Engineer: The target is tRNA_anti-like from a Flavobacteriales bacterium, possibly just one domain of it.

Target sequence: MKRIVILIALLALVGGGWYAWREYNRTAAPTGELEAAETIEAAALLQAYTADESAANARFNGKVLLVSGTVREVKAPENGLVDVVLETGDPLAGVVCQFAQADAPASLTAGTPVRIKGISTGLLLDVVLQRCAIVE

Starting nanobody, numbered sequentially: QVQLQESGGGLVQAGGSLRLSCAASGSNSNFNIMGWYRQAPGKLRELVAAIFKDGEAIYADSVKGRFTISRDNAKNTVYLQMNSLKAEDTAVYYCNANRITKSDVRSYWGQGTQVTVSS

In silico complex, binder last:
Amino acid sequence: MKRIVILIALLALVGGGWYAWREYNRTAAPTGELEAAETIEAAALLQAYTADESAANARFNGKVLLVSGTVREVKAPENGLVDVVLETGDPLAGVVCQFAQADAPASLTAGTPVRIKGISTGLLLDVVLQRCAIVE
Amino acid sequence: QVQLQESGGGLVQAGGSLRLSCAASGSNSNFNIMGWYRQAPGKLRELVAAIFKDGEAIYADSVKGRFTISRDNAKNTVYLQMNSLKAEDTAVYYCNANRITKSDVRSYWGQGTQVTVSS
Repeated sequence: MKRIVILIALLALVGGGWYAWREYNRTAAPTGELEAAETIEAAALLQAYTADESAANARFNGKVLLVSGTVREVKAPENGLVDVVLETGDPLAGVVCQFAQADAPASLTAGTPVRIKGISTGLLLDVVLQRCAIVE
Repeated sequence: QVQLQESGGGLVQAGGSLRLSCAASGSNSNFNIMGWYRQAPGKLRELVAAIFKDGEAIYADSVKGRFTISRDNAKNTVYLQMNSLKAEDTAVYYCNANRITKSDVRSYWGQGTQVTVSS
């Protein structure tokens, strides 16, 4: 009785752990491997949101975008995240590309051209992309 | 060592055209981003155009519609076709080649080539 109950519990823990690990790996595809819904320049992306936020929300929010532009700044890591801000021509607003620290490119400098995949979340003060990846 | 050799600069009348070329040579030539910057006297260096490995390009607003960037990946060469040149385009033009990945960020620059647009 006691040995059988312990064995069943151990198999359940091993099986449950294997399913959780498998689901994590299957559902956590890196953004760089996802197909972009659109390719757009950072300035054009901001302009689309500022011109008609409702239309831009419908067009872009929740979608993987491939955004090109030049680096305005790289913000210091905070809460395990690194923000790379792209130039838009508007000094008060940019496209903030939020990377997990492990995925963030090393040593980017201002003025450097880049292409970044990320999932648009909309316009607050800036347009924010989440789960970003650098595109080679 | 990577070396960038620019060519095609010179003196041209306003409304004219020039084509810049930049060939990258050396041991590691896998550049995912190549481009052109320019610097006029008394001004900061500014991006003119950049081109990615798949042919996608970005341009400064001041040159859109007049300049076209292209690249030949097999030759590790980037080109800048400059049409409808204006006096404001007078500057030293610098070739730039980058490898920018998650783990590797390297940037290389040419010596520059003078472009002078006379009125």

Analyst: All structures and binding effects here are computed, not measured, and may be mistaken.

Engineer: The first design swaps the binder's aspartate 54 to glycine and threonine 101 to serine. Asp54, in CDR2, forms a salt bridge with target Arg115, while Thr101, in CDR3, rests against target Glu136.

Analyst: The pair is expected to hurt, so the starting design remains the current lead. Ser101 still reaches Glu136, but Gly54 makes no lasting contact. The lost salt bridge is the likelier cause, though the swaps aren't separated.

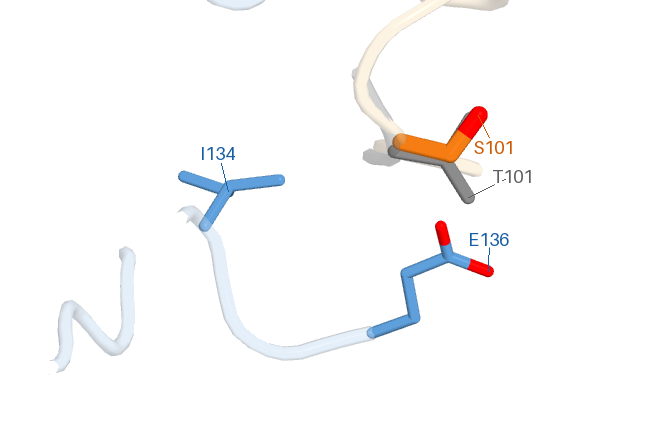
Threonine 101 to serine near target Ile134 and Glu136, with the old side chain gray, the new one orange and target residues blue. Each close-up shows one of several predicted models, with close polar atoms joined by dashes; the text goes by what most predictions agree on, which may be fewer bonds.

Engineer: What about isoleucine 33 to valine? This CDR1 residue sits against target Pro113.

Analyst: That outperforms in silico and becomes the current lead. Val33 keeps the contact, binder Phe52 now meets Pro113 too, and binder Glu56 hydrogen-bonds to target Ser68. A slightly smaller hydrophobic side chain may let its neighbors settle closer.

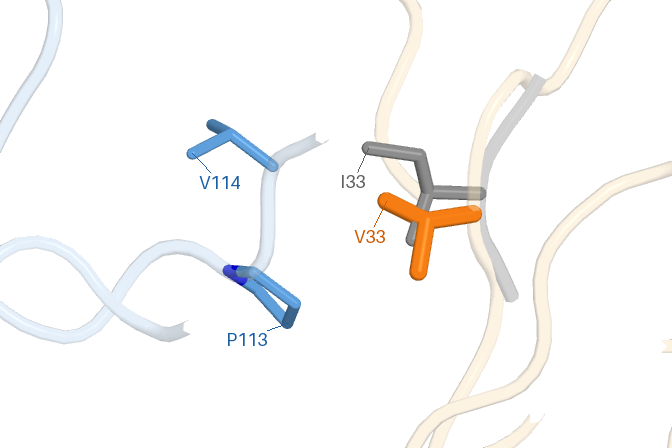
Isoleucine 33 to valine beside target Pro113 and Val114.

Engineer: Next is phenylalanine 52 to glutamine, in CDR2. The ring lies across target Pro113, Val114 and Arg115.

Analyst: It is predicted to be very damaging, and is dropped. No reliable pose emerges, so the new contacts are unknown. A flexible polar side chain probably can't replace a ring on this strand.

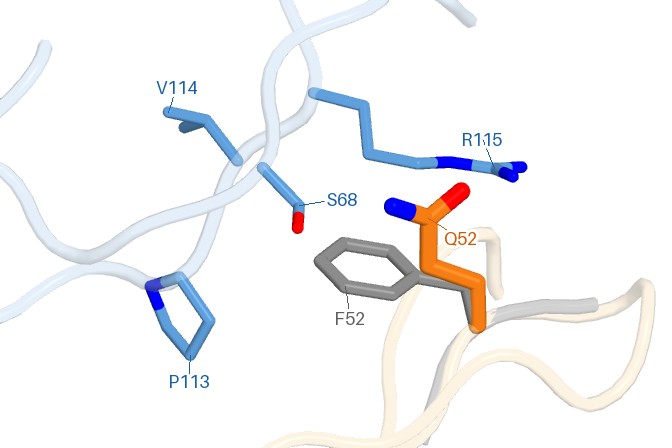
Phenylalanine 52 to glutamine, overlaid on the earlier pose, with target Ser68, Pro113, Val114 and Arg115.

Engineer: And phenylalanine 52 to isoleucine, facing those same three residues?

Analyst: This is expected to reduce affinity sharply, again without a trustworthy pose, so Phe52 stays. Hydrophobicity alone seems insufficient, perhaps because a branched side chain lacks the broad, flat face.

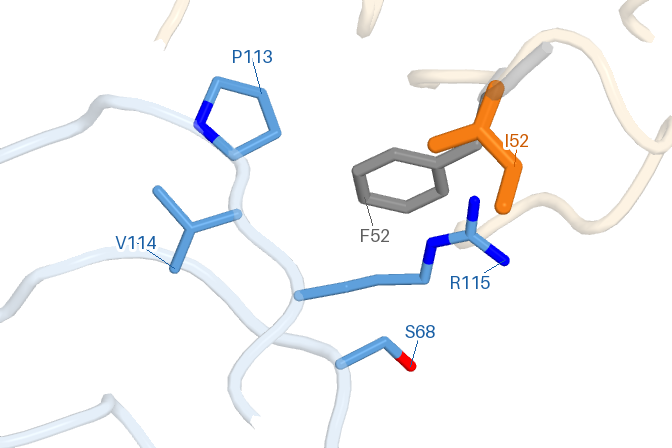
Phenylalanine 52 to isoleucine, overlaid on the earlier pose, with target Ser68, Pro113, Val114 and Arg115.

Engineer: How does phenylalanine 52 to tryptophan fare on that patch?

Analyst: It is predicted to boost binding and joins the current lead. Trp52 retains all three contacts and adds target Ser68. In the binder's framework, Leu47 meets target Thr70 and Lys64 forms a salt bridge with target Glu41. The larger ring plausibly covers more of the proline and the arginine's side chain.

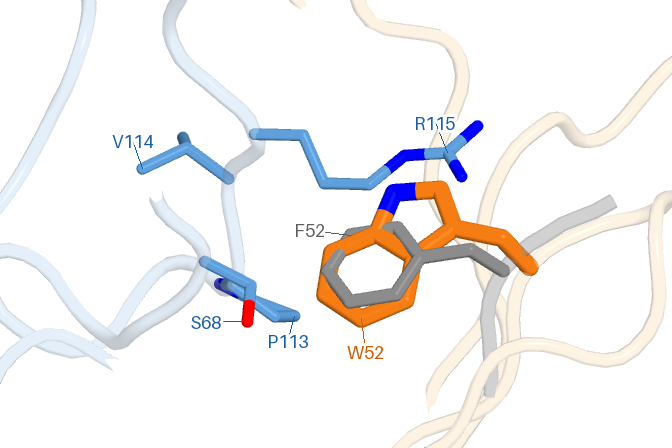
Phenylalanine 52 to tryptophan with target Ser68, Pro113, Val114 and Arg115.

Engineer: Now lysine 102 to arginine, in CDR3. The lysine forms a salt bridge with target Asp103 and hydrogen bonds involving target Ala102, Ala106 and Glu136.

Analyst: The swap is predicted to be tolerated, with no real gain, so lysine stays. Arg102 preserves the salt bridge and the Glu136 bond, while binder Ser103 takes over the backbone pairing with Ala106. Either positive side chain appears to serve.

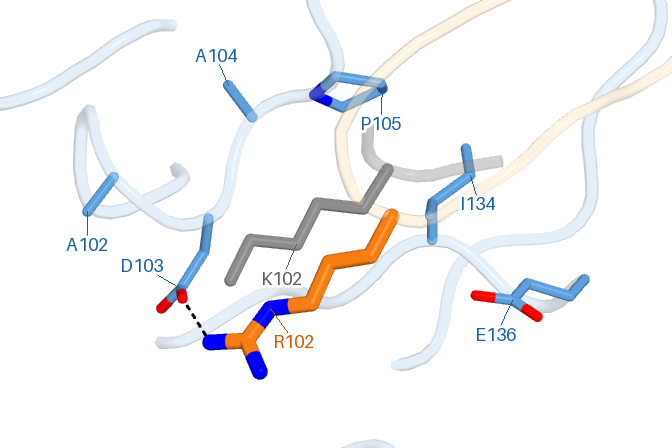
Lysine 102 to arginine near target Ala102, Asp103 and Glu136.

Engineer: Take asparagine 32 to glutamate with valine 33 to serine. These CDR1 residues touch target Glu136 and Pro113, respectively.

Analyst: Together they underperform in silico and are set aside. Glu32 gains a salt bridge to target Arg115 but remains against the negative Glu136, and Ser33 only grazes Pro113. Charge repulsion or lost hydrophobic packing could each be responsible.

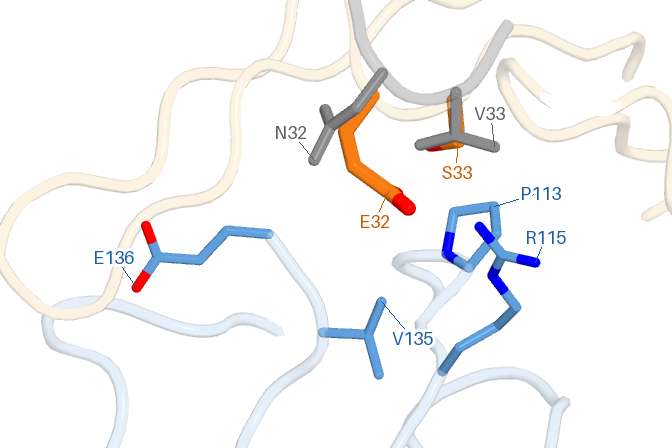
Asparagine 32 to glutamate and valine 33 to serine near target Pro113, Arg115 and Glu136.

Engineer: What happens with threonine 101 to valine, where the threonine leans on target Glu136?

Analyst: The change is expected to hurt, leaving the current lead as it is. Val101 hardly reaches Glu136, and binder Ile100 and Lys102 lose packing against target Ile134 and Asp103. A branched, wholly nonpolar side chain may sit awkwardly by the carboxylate and shift the loop.

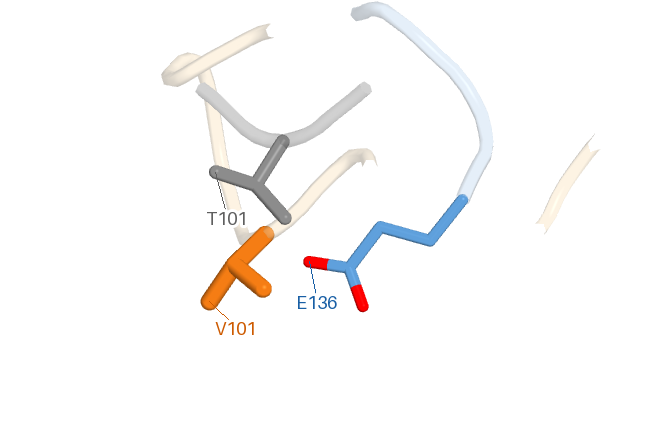
Threonine 101 to valine beside target Glu136.

Engineer: And threonine 101 to alanine, at that same Glu136 contact?

Analyst: Predicted binding is essentially unchanged, and threonine is kept. Ala101 just brushes target Pro105 and Glu136, with the other contacts intact. The hydroxyl therefore looks dispensable, and valine's trouble was more likely its nonpolar bulk.

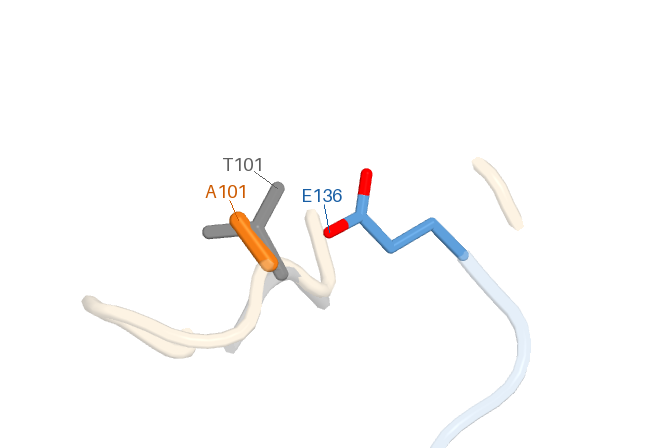
Threonine 101 to alanine beside target Glu136.

Engineer: Consider glutamate 56 to arginine, in CDR2. The glutamate hydrogen-bonds to target Ser68 and forms a salt bridge with target Arg115.

Analyst: This is predicted to diminish binding, so Glu56 remains. Both interactions vanish, and Arg56 puts a positive charge close to Arg115. Trading attraction for repulsion is the probable reason.

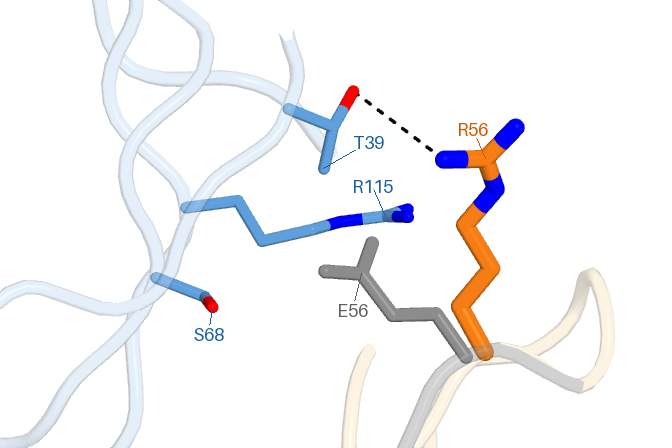
Glutamate 56 to arginine near target Thr39, Ser68 and Arg115.

Engineer: Then isoleucine 58 to proline with lysine 102 to asparagine. Ile58, in CDR2, contacts target Glu41 and Gly69, and Lys102 holds target Asp103 and the nearby backbone.

Analyst: The combination is expected to reduce affinity and isn't carried forward. Pro58 loses steady contact, and Asn102 keeps only a backbone hydrogen bond to target Glu136. Lost packing, a strand distorted by proline or the missing salt bridge could all contribute.

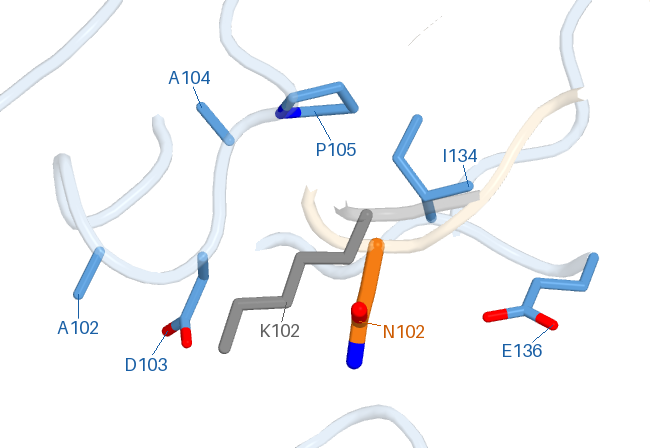
Lysine 102 to asparagine near target Ala102, Asp103 and Glu136.

Engineer: How about asparagine 98 to lysine with arginine 106 to glutamate, both in CDR3? Asn98 skims target Thr112 and Pro113, and Arg106 has no stable contact.

Analyst: These are predicted to be advantageous, and both enter the current lead. Lys98 packs against Thr112 and Pro113, while Glu106 stays off the target. Binder Ile58 shifts from Glu41 to Pro113, and binder Asp104 and Val105 hydrogen-bond to target Ser107. Lysine's long hydrocarbon stem may fill out the interface, but neither swap can be credited alone.

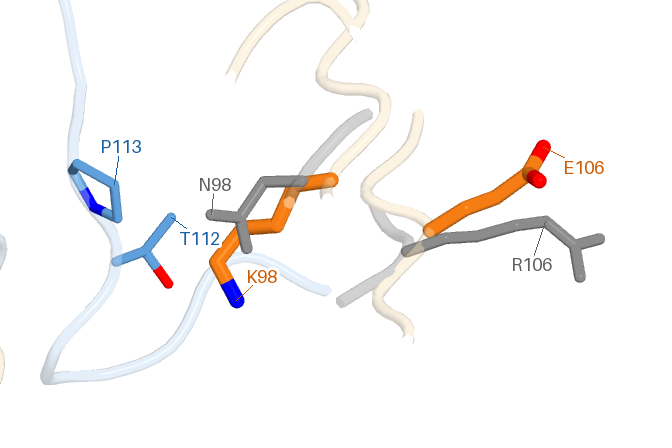
Asparagine 98 to lysine and arginine 106 to glutamate, with target Thr112 and Pro113.

Engineer: Next come isoleucine 58 to serine and aspartate 104 to asparagine. Ile58 now lies against target Gly69 and Pro113, and Asp104 bonds to target Ser107.

Analyst: That design underperforms in silico, so neither swap is kept. Ser58 makes no sustained contact, Asn104 only brushes the target loop, and both hydrogen bonds to Ser107 disappear. Weaker packing and a looser grip on the loop are both plausible causes.

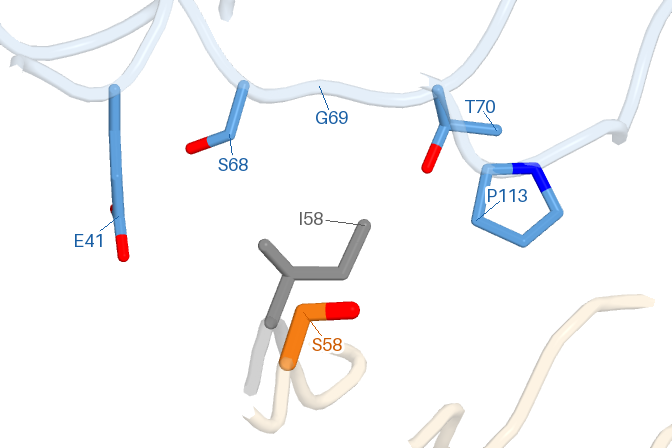
Isoleucine 58 to serine near target Glu41, Gly69 and Pro113.

Engineer: What of isoleucine 100 to histidine? This CDR3 residue only lightly touches target Thr112, Pro113, Ile134 and Glu136.

Analyst: It is predicted to be severely damaging and is dropped, with no dependable pose to inspect. Such light contacts don't explain the size of the effect. Ile100 may help shape the loop, or a polar ring may not fit there.

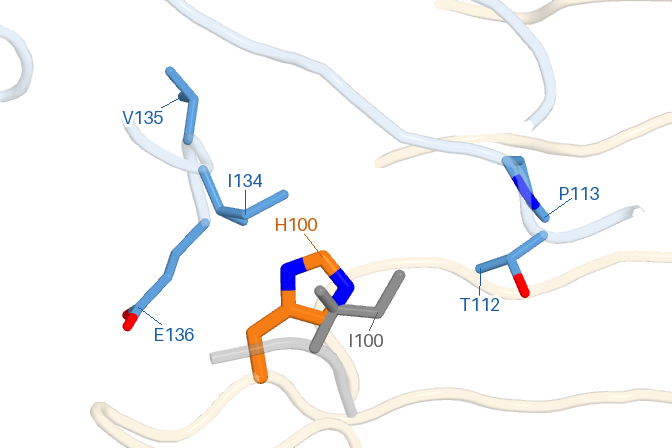
Isoleucine 100 to histidine near target Thr112, Pro113, Ile134 and Glu136.

Engineer: And tryptophan 52 to phenylalanine in the current lead? The tryptophan covers target Pro113, Val114 and Arg115.

Analyst: That is expected to hurt greatly, so Trp52 stays. Phe52 touches the same residues, but binder Ile58 and Lys98 lose Pro113, and the salt bridge from binder Lys64 to target Glu41 breaks. The larger ring may seat the surrounding interface, although that only partly explains so steep a drop.

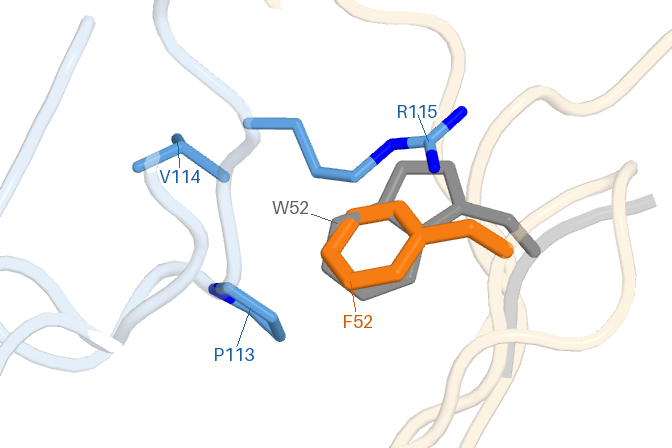
Tryptophan 52 to phenylalanine with target Pro113, Val114 and Arg115.

Engineer: Which design is best overall?

Analyst: The one combining isoleucine 33 to valine, phenylalanine 52 to tryptophan, asparagine 98 to lysine and arginine 106 to glutamate. It far outperforms the start in silico, with a confidently modelled interface.

Its sequence: QVQLQESGGGLVQAGGSLRLSCAASGSNSNFNVMGWYRQAPGKLRELVAAIWKDGEAIYADSVKGRFTISRDNAKNTVYLQMNSLKAEDTAVYYCNAKRITKSDVESYWGQGTQVTVSS

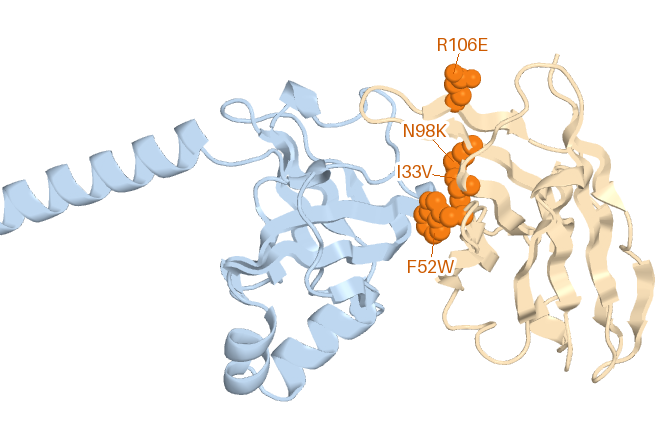
The final complex, with the target pale blue, the binder pale orange and side chains differing from the start as orange spheres.

Engineer: So what does this target want from a binder?

Analyst: The predictions favor close packing on the target strand around Pro113: a large aromatic at binder position 52, preferably tryptophan, a compact hydrophobic residue at 33, isoleucine at 58 and lysine at 98, the last tested only alongside Glu106. They favor acidic side chains at 54 and 56 facing target Arg115, with Lys64 opposite target Glu41. In CDR3 they favor isoleucine at 100, threonine or alanine at 101, lysine or arginine at 102, and Asp104 bonding to target Ser107. Support for 54, 58 and 104 comes only from paired swaps.

They argue against glutamine or isoleucine at 52, a positive charge at 56, histidine at 100 and valine at 101, and, less certainly, against replacing the hydrophobic residues at 33 and 58 with serine.